Editing a nanobody against a DUF3000 domain-containing protein

The target was a DUF3000 domain-containing protein: MTALDPAGSARGRGLGPQISTPGIDELPESFRSALGELRRARPRHQALVEEIPAPVKLAPYAVALRAEVLEPSAKTPVHGPARLRPAPEEPDMLATGRFILLHDPQGQETWGGTFRVVIYIRAELDADMGNDPLLAEVAWTWLSDSLDQCGVEHSHAGGTATRILSESFGSLEERRASNTVELRASWTPTGSHLGRHLEAWADMVCSFAGLPPLPDGVVALPHVRRN

The starting nanobody, numbered sequentially rather than by an antibody scheme, was: QVQLAESGGGLVQPGGSLRLSCSASGGTEGLDRMGWYRQAPGKQRELVASIGLSGSGSTNYADSVKGRFTISRDNVEKRVYLEMNNLKPEDTAVYYCNARFVEFHYWGQGTQVTVSS

Folding the sequences together gives this model.
Amino acid sequence: MTALDPAGSARGRGLGPQISTPGIDELPESFRSALGELRRARPRHQALVEEIPAPVKLAPYAVALRAEVLEPSAKTPVHGPARLRPAPEEPDMLATGRFILLHDPQGQETWGGTFRVVIYIRAELDADMGNDPLLAEVAWTWLSDSLDQCGVEHSHAGGTATRILSESFGSLEERRASNTVELRASWTPTGSHLGRHLEAWADMVCSFAGLPPLPDGVVALPHVRRN
Amino acid sequence: QVQLAESGGGLVQPGGSLRLSCSASGGTEGLDRMGWYRQAPGKQRELVASIGLSGSGSTNYADSVKGRFTISRDNVEKRVYLEMNNLKPEDTAVYYCNARFVEFHYWGQGTQVTVSS
């Protein structure tokens, strides 16, 4: 049972991330407030979000989260003797992501502010899904449009999108050919709704995984779908 | 937290060769370039060579080392190597491994390279 968020829709969204805050009384009020906003975020539940160790040398204060989107397990009825059942297999990882919030109370000129959001998204696509040579360029345009459409107030956005083709030969040719798409981006939040940034990022990881969009979420990345 | 560990520095005569190695660990997903910078006493840290970890592995070299140094990568092990040939006294410096994540850089502790008779 999910609670409604301020946008009035909570279907398909999970609980906010657990974030550890040692020495909370020693943190700047602005960063404590930002952590609270992240904790109240309602990311899409297929994005399995957890806190990871924050980078210690990028800014005076930081928090880092990781997301994983897994292939849904097929529910196959088990019939016949146990000896004939296949061993359970781990679900494939469709996409992974990182979300980092940096804070420097002194500000940084290149940010144009005192906070910076930094994201990373990676997905492995079947060869059919990743054959478009313009996929990286499309993913960047899609990111910019998605932030605007979700009302994520931001400035100073930048980043890269990369397509990686891997093929196996010889004794390794049994391995599947793959396309990897990666998106690295950063931007400066310009409003007070940091939870929306986290939710948008989680929606983006799900879109890279090829999942259908939520009605109030980020639209599908073109040419990336699961059948 | 990304950790970078350098090895392979040392003392070598002019014209000699060294091979530097750097390994990255601790949350290396998302790093998009690795490489080497160097800093001689009293000078600014400068790029020596870098290589992309994503895509085709594009390389970039300082003009002063082109043709003498070669950077390479092992993406499975998250390692980069710098083959330094025909070393000159002006190559004497502390060499720092660097890894890039978006607009940010991680640095190793550095390894000394000394080119002297």

Every structure and outcome here is a computer prediction of the interface, not a laboratory measurement.

The first round made three replacements in the nanobody: E to S at position 29 and D to Q at 32 in CDR1, and S to Y at 54 in CDR2. E29 had formed a salt bridge with target R66, a backbone hydrogen bond to R98 and a contact with Y120. D32 had rested on target R184, and S54 had hydrogen-bonded to E182 and R184. Summed up in two words, the prediction was much worse. No reliable binding arrangement emerged. Removing two negative charges beside target arginines may have hurt, as may the bulky tyrosine.

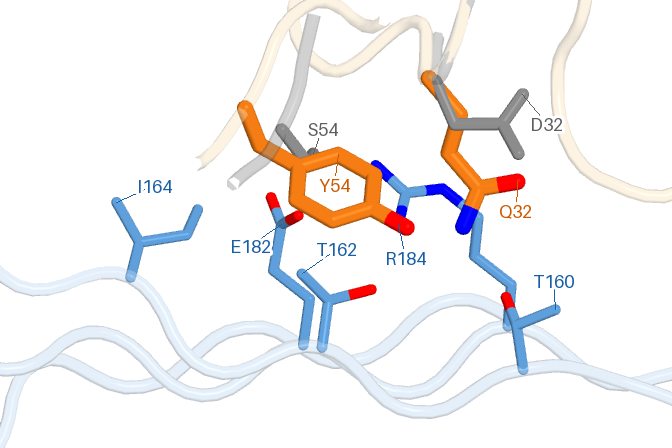
S54Y and D32Q overlaid on the parent's pose near target E182 and R184, with old side chains gray, new ones orange and target residues blue. The close-ups each come from a single predicted structure, whose polar contacts are dashed; the text counts only contacts that most of the models share.

Round two returned to the starting sequence and changed G to Y at position 27 and L to F at 31 in CDR1, plus F to Y at 101 in CDR3. G27 and L31 had only grazed target R98 and R184 respectively, while F101 had lain against I100, V118 and Y120. This combination was predicted to weaken binding severely. The nanobody could not be placed with confidence. All three side chains grew, so crowding was plausible, though no single culprit could be identified.

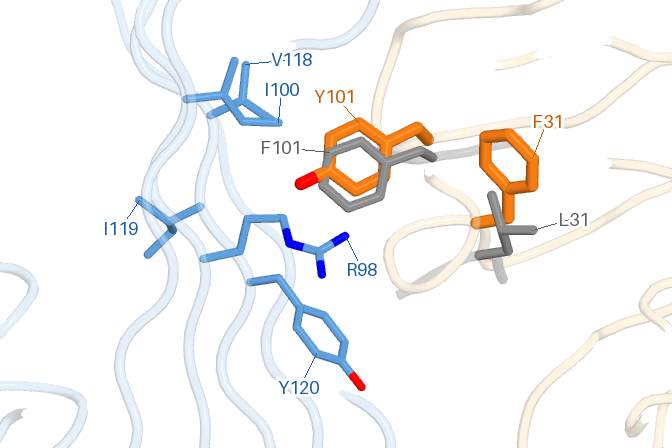
F101Y and L31F near target R98, I100, V118 and Y120.

Round three tried G to Q at position 27, E to D at 29 and R to K at 100 in CDR3. G27 had skimmed target R98, E29 had engaged R66, R98 and Y120, and the nanobody's R100 had lacked a steady partner. Predicted binding went up, and this became the parent sequence. Q27 reached a target loop, touching I52 and hydrogen-bonding to the backbone of P53, and nanobody F104 picked up target W111. D29 kept only the backbone bond to R98, and K100 made no lasting contact. The glutamine's reach may have helped, but it was never tested alone.

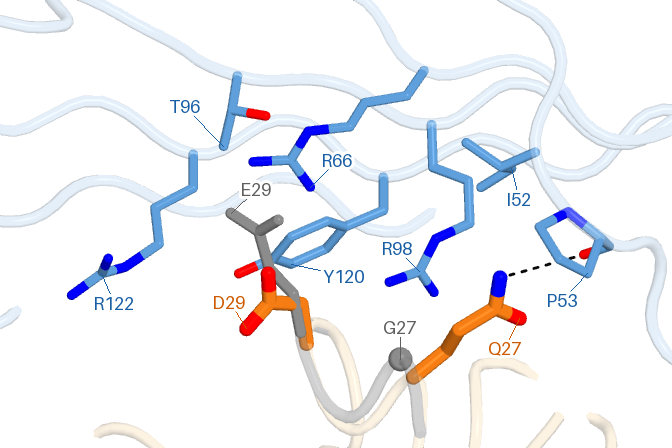
E29D and G27Q with target I52, P53, R66, R98 and Y120.

Round four replaced D with T at position 29, L with E at 31 and Y with F at 106 in CDR3. In the parent, D29 and L31 had made backbone hydrogen bonds to target R98 and R184 respectively, and Y106 had leaned on L58. The modelled grip loosened, so the parent stayed. T29 and E31 only brushed the target, while F106 still met L58. Nanobody T28 took over the bond to R98, but Q27 lost its bond to P53 and CDR3 traded away some hydrophobic contacts. CDR1 seemed to have settled less favorably.

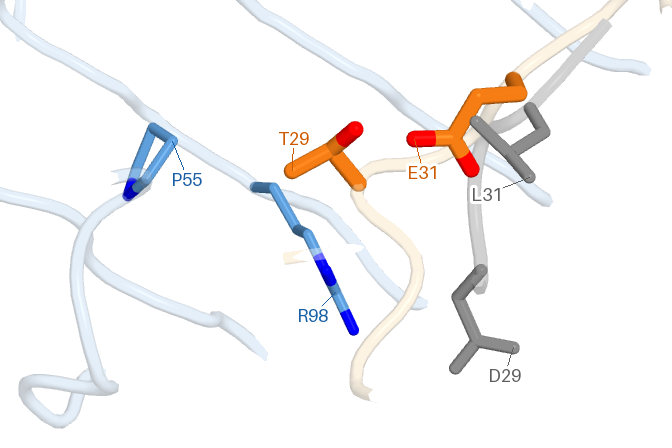
D29T and L31E near target P55 and R98, with the parent overlaid on the new pose.

Round five changed only D to E at position 32, where the aspartate had sat against target R184. The variant was predicted to perform on par with the parent and was not kept. E32 lay against the same arginine, suggesting that the site accepted either length of acidic side chain.

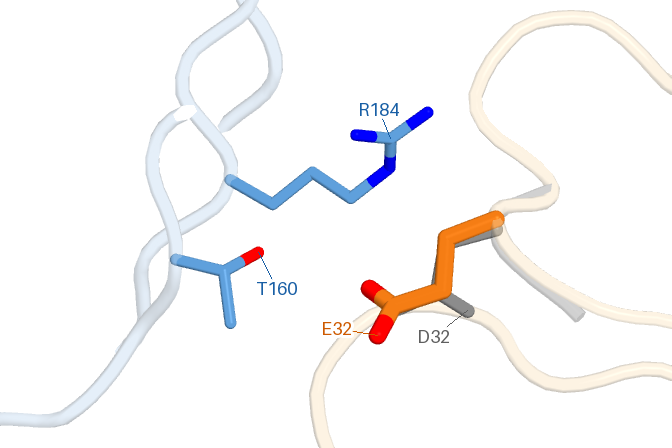
D32E beside target T160 and R184.

Round six tested G to E at position 30, a CDR1 glycine whose backbone had hydrogen-bonded to target R184. The computed verdict was reduced affinity, and the replacement was dropped. E30 kept that bond and added a salt bridge with target R98 and contact with Y120, but neighboring D29 lost its backbone bond to R98. Glycine's flexibility may have allowed a loop shape worth more than the new charge pair.

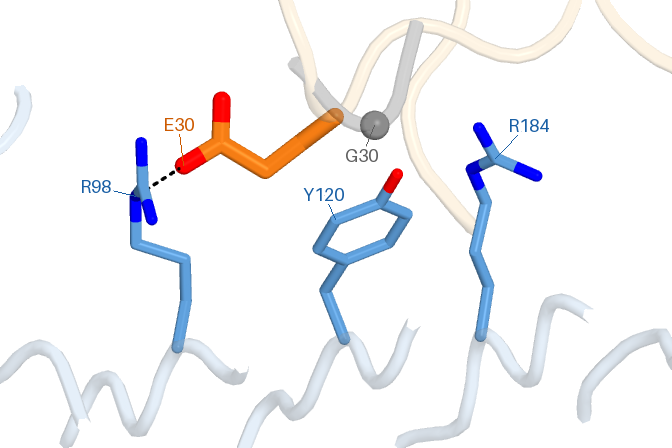
G30E among target R98, Y120 and R184.

Round seven combined D to E at position 29, F to R at 101 and Y to W at 106. D29 had held target R98 through a backbone bond, F101 had covered I100, V118 and Y120, and Y106 had touched L58. In short, the forecast was far worse, and the parent stood. No dependable pose was found. Glutamate had been tolerated at 29 in the starting design, so suspicion fell on the other two, especially a positive charge placed on a hydrophobic patch flanked by arginines.

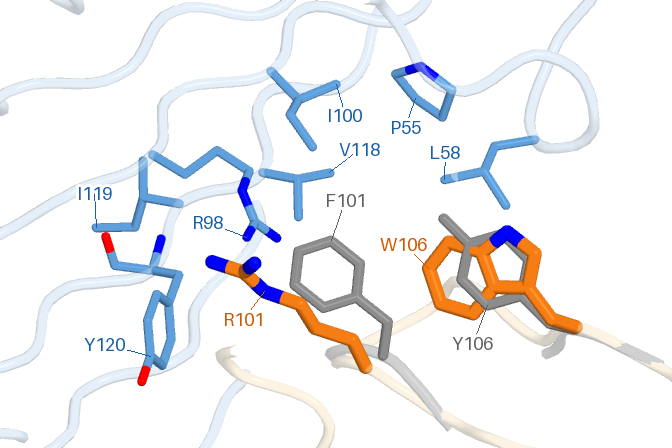
F101R and Y106W overlaid on the parent's pose near target L58, I100, V118 and Y120.

Round eight made one CDR3 replacement, V to L at position 102. The valine had nestled against target V118 and R184. This was predicted to strengthen binding, and it gave the new parent sequence. The leucine contacted target G159, R184 and A185, probably because its extra length reached space beside those small strand residues. Elsewhere, the nanobody's framework Q1 gained a backbone bond with target P53 and contact with P55, and D29 met Y120. The gain came despite nanobody S54, F101 and F104 letting go of target E182, I100 and W111 respectively.

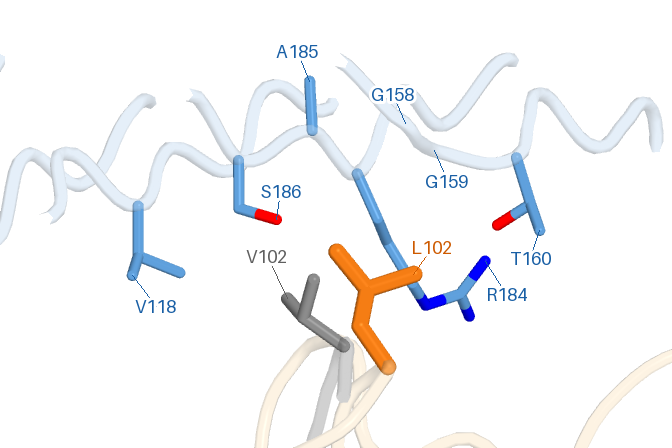
V102L with target V118, G159, R184 and A185.

Round nine changed D to G at position 32 and L back to V at 102. In this parent, D32 had both touched target R184 and formed a salt bridge with it, while the leucine had contacted G159, R184 and A185. Predicted binding fell sharply, and both replacements were discarded. V102 returned to target V118 and R184, undoing the previous round's rearrangements, and G32 hardly reached R184. The drop exceeded the leucine's earlier gain, which suggested that losing the acidic side chain also mattered.

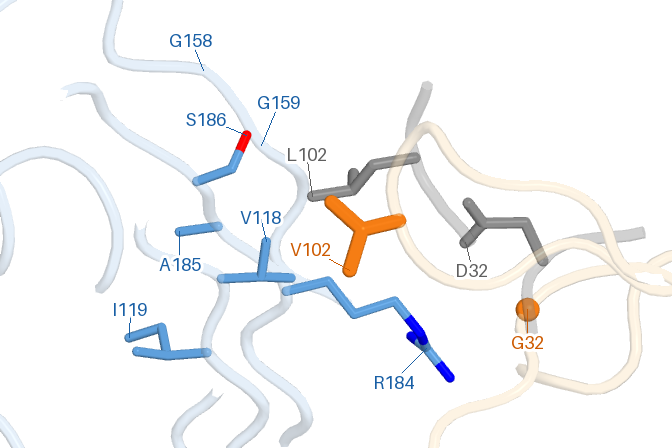
L102V and D32G near target V118, G159, R184 and A185.

Round ten paired D to E at position 32 with G to D at 55 in CDR2. D32 had been salt-bridged to target R184, and G55 had had no regular contact. The modelled grip tightened, making this the parent sequence. E32 lay against R184 without the salt bridge, and D55 found no steady partner, so the contacts did not explain the gain. The replacement at 32 had been neutral alone, but in a different parent, so neither change could claim the credit.

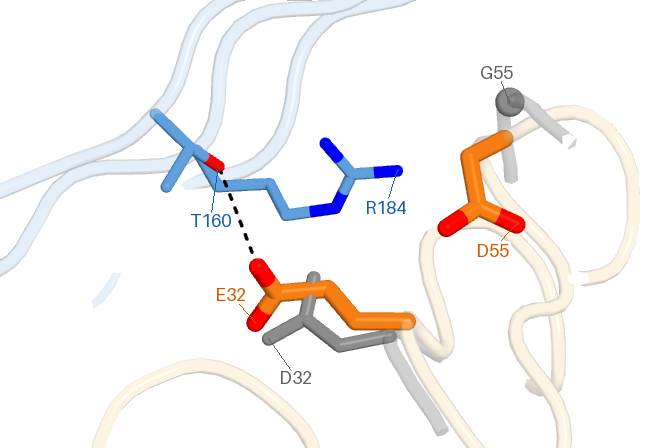
D32E and G55D, with target T160 and R184.

Round eleven tried E to Y at position 103 in CDR3. The glutamate had formed a salt bridge with target R116 and a hydrogen bond with S186. The variant was predicted to perform far below the parent and was set aside. It had no convincing pose, probably because a bulky, neutral ring could not reproduce that charged anchor.

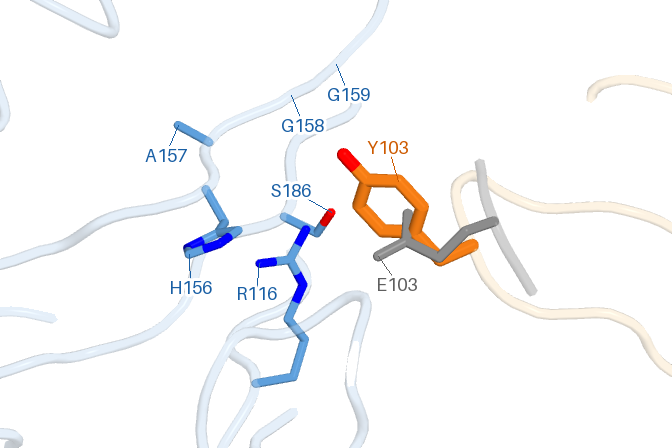
E103Y overlaid on the parent's pose near target R116 and S186.

Round twelve changed F to L at position 101, where the ring now rested on target V118, Y120 and R184. The computed label was strongly affinity-reducing, so the phenylalanine stayed. The variant could not be reliably positioned. Leucine is also hydrophobic, which suggested that the site needed the ring's broad, flat shape too.

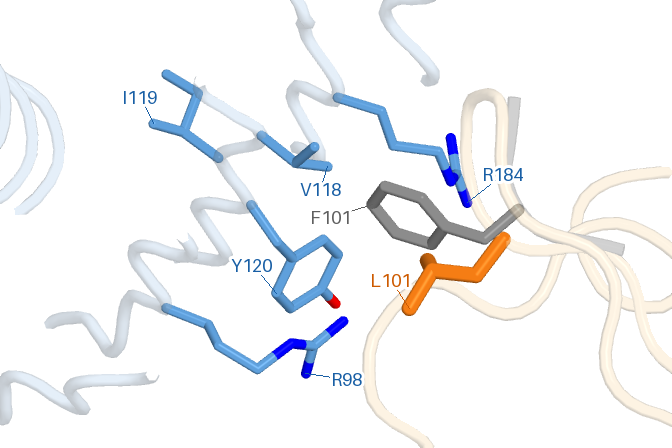
F101L overlaid on the parent's pose near target V118, Y120 and R184.

Round thirteen tried F to I at position 101, again replacing the ring that met target V118, Y120 and R184. Put briefly, the prediction was much worse, and the parent remained. The pose shifted, leaving I101 only glancing off target R98. Nanobody L102 moved onto target Y120 and F104 onto P55, while Q1 lost its bonds to P53 and V56. A branched side chain apparently could not seat CDR3 as the ring had.

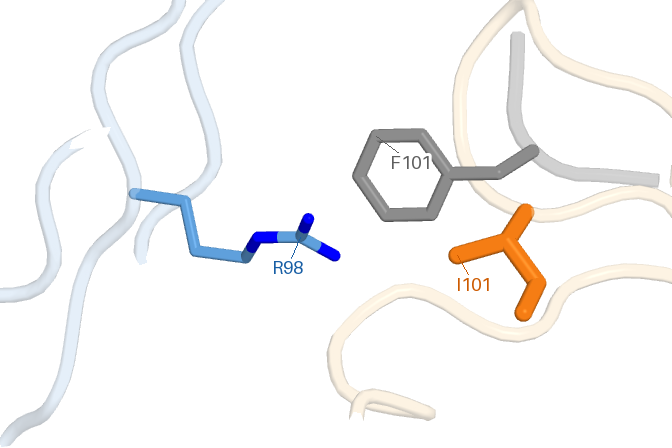
F101I near target R98, with the parent overlaid on the new pose.

Round fourteen changed L to D at position 31, F to W at 101 and F to E at 104 in CDR3. L31 had lightly touched target R184, F101 had covered V118, Y120 and R184, and F104 had sat among target L58, L102 and V118. The trio was predicted to weaken binding greatly and was not kept. No trustworthy pose appeared. A charge in F104's hydrophobic site was a likely cost, and tryptophan may have been too large, but the effects could not be separated.

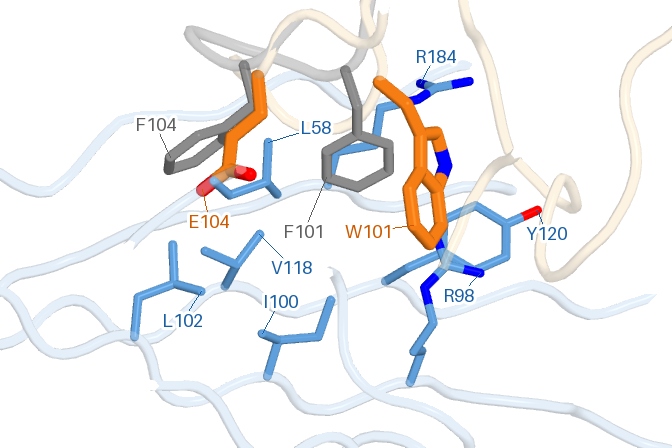
F101W and F104E overlaid on the parent's pose near target L58, L102, V118 and Y120.

The best design came from round ten. It carried Q27, D29, E32, D55, K100 and L102, had a confidently modelled interface and was predicted to bind far better than the start.

Its sequence was: QVQLAESGGGLVQPGGSLRLSCSASGQTDGLERMGWYRQAPGKQRELVASIGLSDSGSTNYADSVKGRFTISRDNVEKRVYLEMNNLKPEDTAVYYCNAKFLEFHYWGQGTQVTVSS

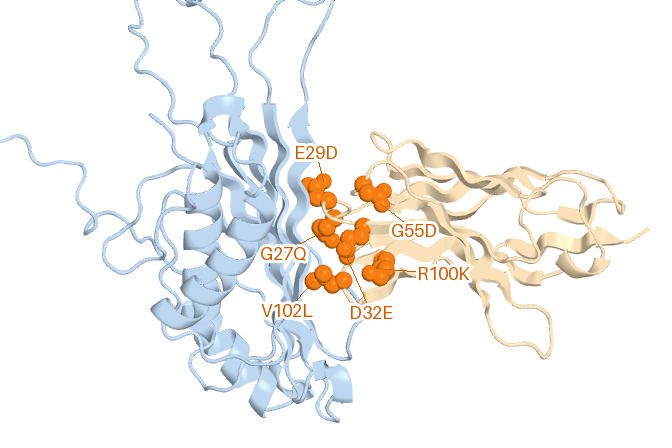
The final complex, with the target pale blue, the nanobody pale orange and side chains that differ from the start as orange spheres.

The predictions favored a CDR3 that laid hydrophobic side chains across the target's strands, secured by a charge pair. That meant phenylalanine at nanobody position 101 against target V118, Y120 and R184, leucine at 102 beside G159 and A185, and glutamate at 103 for R116 and S186. The rings at 104 and 106 met target L58, though neither was varied alone. In CDR1, the favored pattern was glycine at 30 and acidic residues at 29 and 32, near target R98 and R184, while Q1 and Q27 held the target loop from I52 to V56.

The clearest things to avoid, according to the predictions, were aliphatic side chains at 101, tyrosine at 103 and glutamate at 30, despite its new salt bridge. Tyrosine, tryptophan or arginine at 101, a charge at 104 and loss of the acid at 32 also looked unfavorable, though these were tried only alongside other replacements.